# Fitting an antibody Fv to a DUF1330 protein

The site on this DUF1330 domain-containing protein from Phyllobacteriaceae poses a mixed chemical problem. Nonpolar side chains from helix and strand lie among acids and arginines, so a binder must cover a greasy surface while leaving the nearby charges paired or solvated.

Target sequence: MPAHVIIEVEVKDANLYEDYRHKLPPTMADFGGAAIARGFTELLEGETLMDRLSVIEFPDRQSALAWYSSPRVQALSEQRKAAANVTVRLVVTG

Starting Fv: VH: EVQLVQSGAEVKKPGSSVKVSCKASGGIFRRYRHSWVRQAPGQGLEWMGAILPIFGTINYAQKFQGRVTITADESTSTAYMELSSLRSEDTAVYYCARGHDWYFAFDYWGQGTLVTVSS VL: NFMLTQPHSVSESPGKTVTISCTRSSGDIGRDYAQWYQQRPGSAPTTVIYENSYRASGVPDRFSGSIDSSSNSASLTISGLKTEDEADYYCQSSDQRNGIWVFGGGTKLTVL

Backbone model:
């Protein structure tokens, strides 16, 4: 069953964020992952400062978790945290 | 290796329809946005519309709304563009182009299909 | 919808630098990104610059892209101009909200 990772972002350093964002897709390929949607969000209700969202699809939950924990993704972690406030969520299906 | 291979050139009469195919290899077909872009002789590029098969999302440029139909067959990794009610000004090379949503760009283009509309 | 405006033609000598502009009529070109495509006669377009400033694979570093937010424009700059750079160049941007993609009218680059 496909699994989905949701990434929401509030950018702090635009140049560092664009560099991080450009480096991320190659890390997904080793785990069968690809971004299927991303963009700027329009707030219809509620409160958040996160105005960018990405959806990444993986073949299964184990692939998504392995991707997130992988050395290549973890090596980008400091740059990501310096570039943006980020939440990363795995969609749990029941 | 990614390739986009289009169907051959066509000659059509005014008022008829044309359906151009674009067979994609490489990558997971349903995860890419498949666009159609035309270019009349001596003119610029003009985006016509696109399909994103994973969500079944189809968008058309306003100019072509009502005359263009874009479809995809995931089992054959083939996108289609059908343009109806053809006029002489529809004479153009029609390209398919693939886009990865992450990069907001076309990364591969088909070779083009010349459609000539003449009486 | 918006329009992307490019000069119809530009020319420059080999070894020199040329800049091709692309002005977006509304919205924010930097946030919606700009792409640049090269098209040689008789050929399909190829991607040169994507997402404002990144070069596509195989594109020499003498090609660069930039954004000027104050004028809502993108620029393609080609330094060290070579005769092989003679081509038509198209900018492209998107209306991400409505899923619409728009090309500029194209610029013919002549290398004299």

Every structure and binding outcome here comes from computation, not experiment. Binder residues are marked HC (heavy chain) or LC (light chain), and unmarked residues belong to the target. Numbering is sequential along each chain and follows no antibody scheme.

The starting Fv is the first working design. In its CDR-H3 loop, HC W102 lies between the helix residues R21, L24, P25 and M28 and the strand residues A35, R38 and S54.

1. The combination of HC D101K, LC Y33F and LC Y54F is predicted to be harmful. LC Y33F removes the hydroxyl from a side chain that hydrogen-bonds to E18, while HC D101K puts a positive charge near R38. Either could contribute, but the variant has no reliable modelled pose.

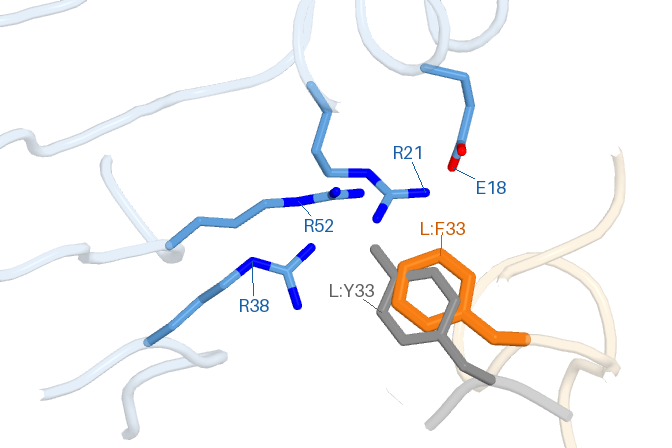
LC Y33F near E18, R21 and R38, with the old side chain gray, the new one orange and target residues blue. Here and below, any dashes link polar atoms that lie close in one sampled model; the text counts only contacts that most of the models share.

2. With HC D101E, LC E51L, LC Y54N and LC R97A, computed binding goes down. LC E51, in CDR-L2, forms salt bridges with R21 and R38 that leucine cannot make. Their loss is a plausible cause, although the new contacts are uncertain.

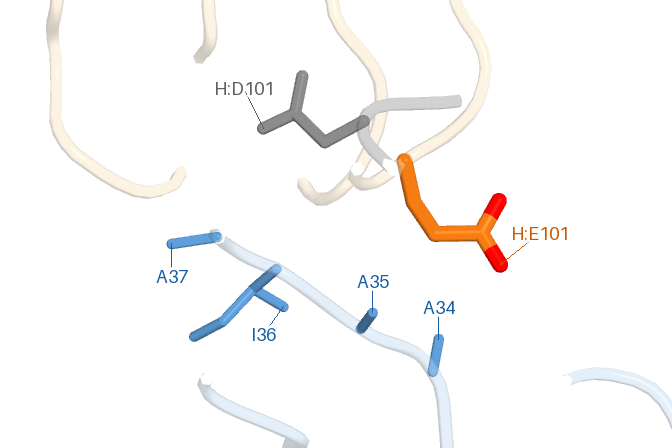
HC D101E, overlaid on the earlier pose, beside A34, A35, I36 and A37.

3. For HC R30Y, HC I54L and HC W102E, the predicted effect is negative. No clear pose emerges. The swaps remove an arginine paired with E57 and would bring a carboxylate to the nonpolar surface of L24, P25 and M28, where shedding water is probably costly.

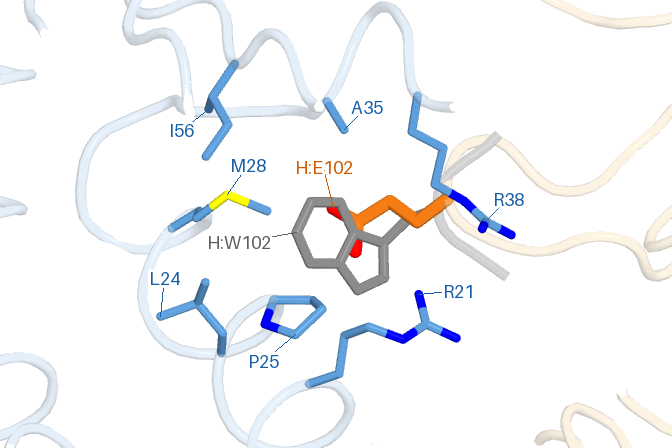
HC W102E among R21, L24, P25, M28 and A35.

4. A variant carrying HC R31Y, HC W102A and LC R31L is less likely to bind, by the model. Its placement is unresolved, but alanine cannot fill the tryptophan's space, and tyrosine cannot reproduce the salt bridge from HC R31 to E57.

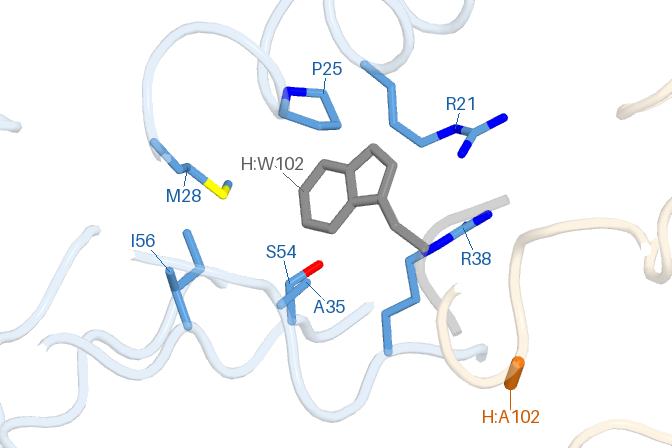
HC W102A, overlaid on the earlier pose, with R21, P25, M28 and R38.

5. Together, HC R31H, HC I54V and HC F104K are predicted to be tolerated. Histidine trades the E57 salt bridge for a hydrogen bond and gives up the bond to the G32 backbone, while valine still rests against I36. Lysine lies along R38 and bonds to its backbone, but LC Y50 loses its hydrogen bond to H22. Gains and losses appear to balance, and the working design stays unchanged.

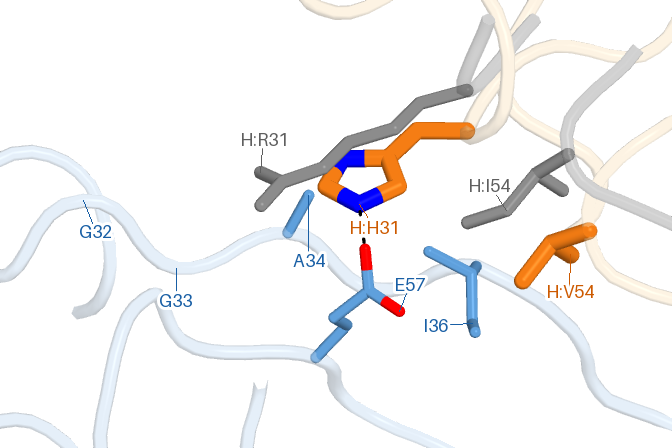
HC R31H and HC I54V near G32, A34, I36 and E57.

6. The swaps HC R31Y, HC H100Y, LC E51Y and LC Q96V are predicted to be damaging. Neutral rings replace charged partners of E57, R21 and R38. Losing salt bridges on both chains may explain the result, though there is no dependable structure to check.

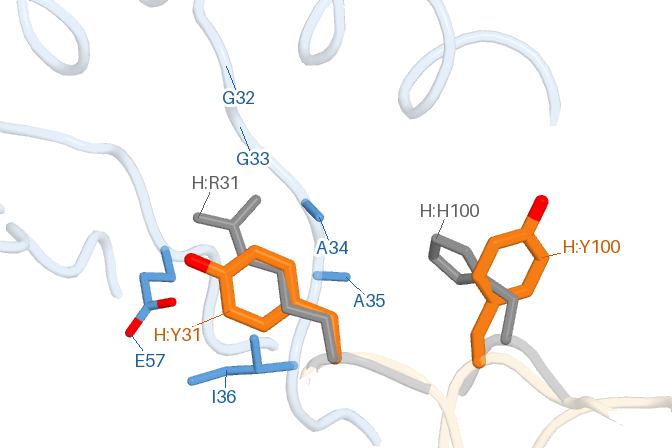
HC R31Y and HC H100Y, overlaid on the earlier pose, near G32, A35 and E57.

7. Combining HC I54L, HC F104I, LC Y50I and LC R97E lowers computed binding. Isoleucine cannot keep the hydrogen bond from framework residue LC Y50 to H22, and the new glutamate might repel E42. Both ideas rest on the old contacts, since the new pose is uncertain.

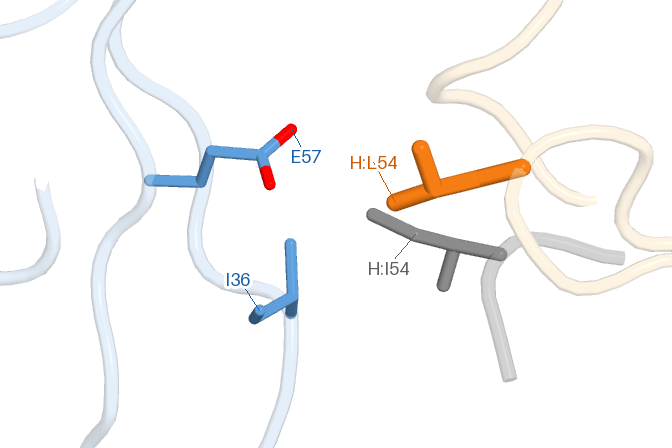
HC I54L beside I36 and E57.

8. With HC L52F and HC W102M, computed binding is about the same. Methionine keeps contact with P25 and A35 and a backbone hydrogen bond to R38, but covers less than tryptophan. HC Y103 also leaves P25, and LC Y50 loses its bond to H22. HC F52 may compensate by settling against I36, which leucine only grazes. Neither swap is carried forward.

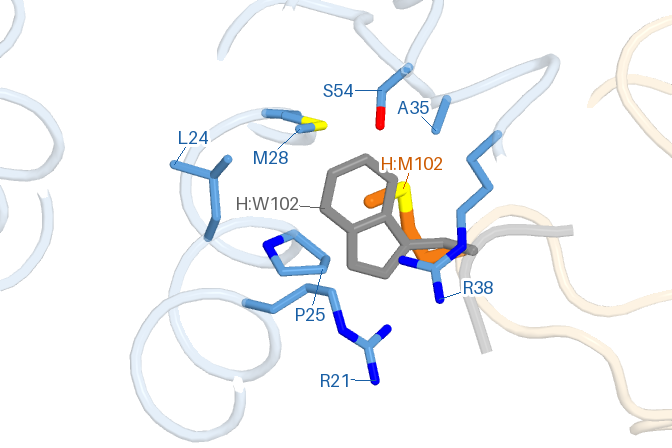
HC W102M among R21, P25, M28, A35 and R38.

9. The set HC R31H, HC Y103F, HC F104G and LC D32E has a negative predicted effect. The model offers no firm pose. Because HC R31H appears in a tolerated variant, suspicion falls more on the others, especially glycine, which removes the side chain lying against R38 and may loosen CDR-H3.

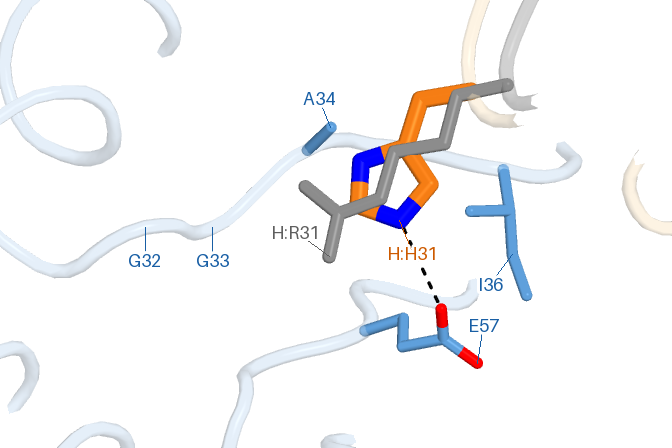
HC R31H near G32, A34, I36 and E57.

10. Introducing HC R30T, HC F104R and LC Y54W is predicted to be harmful. Threonine gives up a salt bridge to E57, and tryptophan enlarges the ring beside H22. Arginine might repel R38, but lysine is accommodated at that position in variant 5, so charge alone is a weak explanation. Without a reliable pose, the cause stays open.

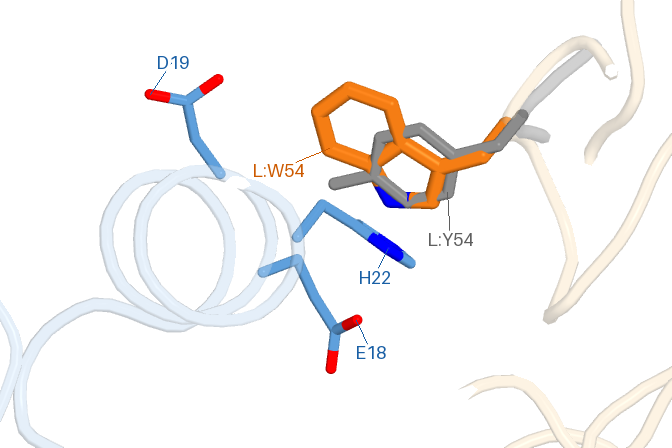
LC Y54W beside E18, D19 and H22.

11. HC D101S, LC Y54I, LC Q96F and LC W101Q make the Fv less likely to bind, by the model. Of the original residues, only LC Y54 makes substantial target contact, against H22. Losing that ring could matter, as could reshaping CDR-L3, but the new geometry is undetermined.

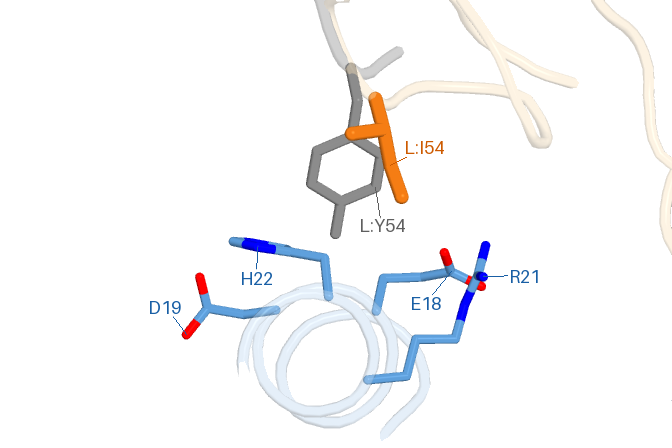
LC Y54I with E18, D19, R21 and H22.

12. The combination of HC F55S, HC F104M and LC R97F is predicted to be helpful. Serine loses the packing against I36 and A37, methionine maintains contact with R38, and LC F97 only skims E42, so the swapped residues do not explain the gain. It may be indirect: HC D101 now hydrogen-bonds to the A35 backbone, HC W102 reaches I56, and HC Y103 meets H22. This variant becomes the working design.

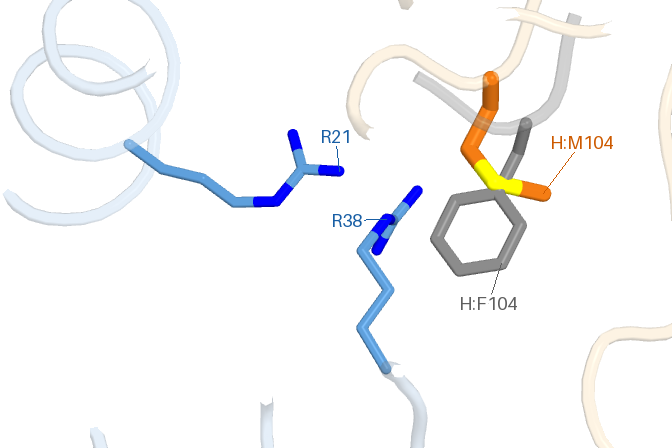
HC F104M beside R21 and R38.

13. With HC G99E, HC M104F, LC G30R and LC F97R, computed binding goes up. The restored HC F104 lies against R38, and the restored LC R97 now forms a salt bridge with E42. HC E99 has no lasting target contact, and LC R30 merely brushes N15. Although HC W102 stops packing against R38, the backbones of HC H100 and HC D101 gain hydrogen bonds to it, and HC H100 contacts P25. This suggests a better-seated CDR-H3, without identifying the swap responsible. All four enter the working design.

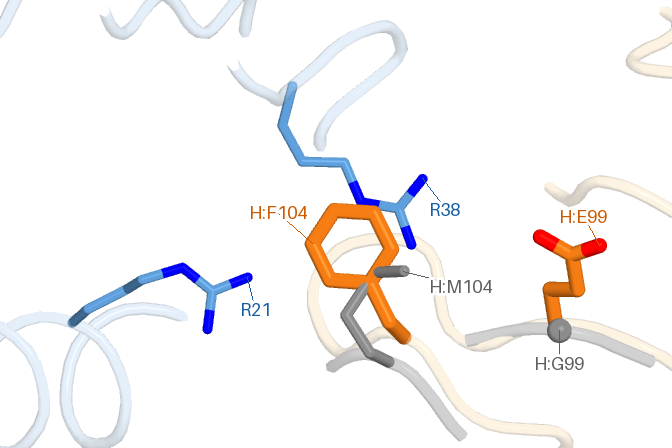
HC M104F and HC G99E with R21 and R38.

14. For HC R31N, HC I54R, HC Y103S and LC R31M, the predicted effect is strongly negative. In the working design, HC Y103 covers H22 and P25 and bonds to the H22 backbone, a reach that serine lacks. The variant also removes a salt bridge to E57 and puts a charge beside nonpolar I36. These costs probably add up, though no trustworthy pose shows how, and the swaps are discarded.

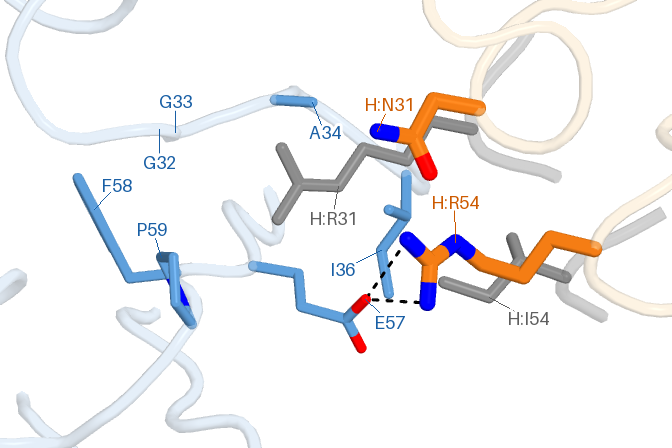
HC R31N and HC I54R near G32, A34, I36 and E57.

15. The pair HC S55F and LC R31Q is predicted to be advantageous. Phenylalanine restores nonpolar contact between CDR-H2 and I36. Glutamine keeps the contact with F40 and may ease charge repulsion near R52. LC R97 exchanges its E42 salt bridge for packing against F40. The two swaps' contributions cannot be separated, and both are kept.

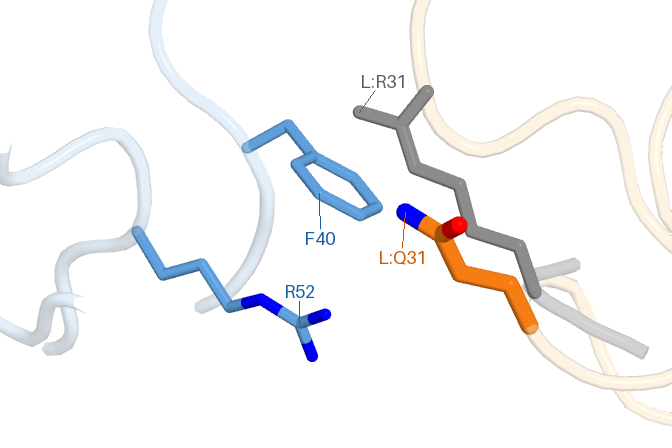
LC R31Q beside F40 and R52.

Variant 15 is the best design overall, with far better predicted binding than the start. After the reversions, it differs from the starting Fv only by HC G99E, LC G30R and LC R31Q.

Final Fv: VH: EVQLVQSGAEVKKPGSSVKVSCKASGGIFRRYRHSWVRQAPGQGLEWMGAILPIFGTINYAQKFQGRVTITADESTSTAYMELSSLRSEDTAVYYCAREHDWYFAFDYWGQGTLVTVSS VL: NFMLTQPHSVSESPGKTVTISCTRSSGDIRQDYAQWYQQRPGSAPTTVIYENSYRASGVPDRFSGSIDSSSNSASLTISGLKTEDEADYYCQSSDQRNGIWVFGGGTKLTVL

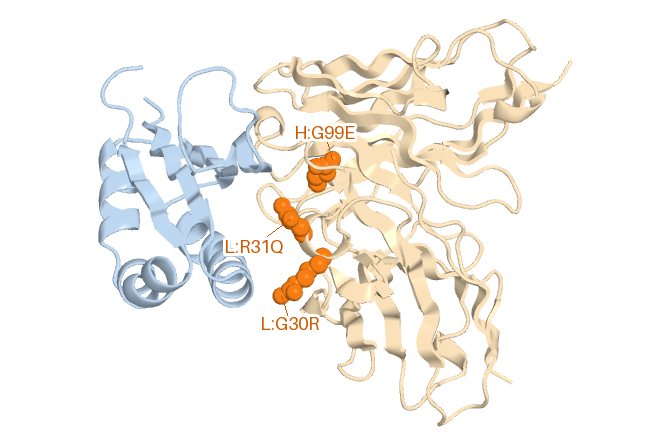
The final complex, with the target pale blue, the binder pale orange and side chains that differ from the start as orange spheres.

The predictions favor an interface centered on CDR-H3, with backbone hydrogen bonds to R38. They favor a large nonpolar side chain at HC 102 (tryptophan, or methionine alongside HC L52F), tyrosine at HC 103 against H22 and P25, and phenylalanine or methionine at HC 104 against R38. Around this center, arginines at HC 30 and HC 31 pair with E57, and nonpolar residues at HC 54 and HC 55 cover I36. On the light chain, the preferred arrangement has tyrosines at LC 33, LC 50 and LC 54 facing E18 and H22, an acid at LC 51 paired with R21, and glutamine at LC 31 against F40.

Since every variant combines swaps, advice on any one position is an inference. With that limit, the predictions argue against a small or acidic residue at HC 102, serine at HC 103, glycine at HC 104, a charge at HC 54, replacing the light-chain tyrosines, and removing salt bridges without supplying another polar partner.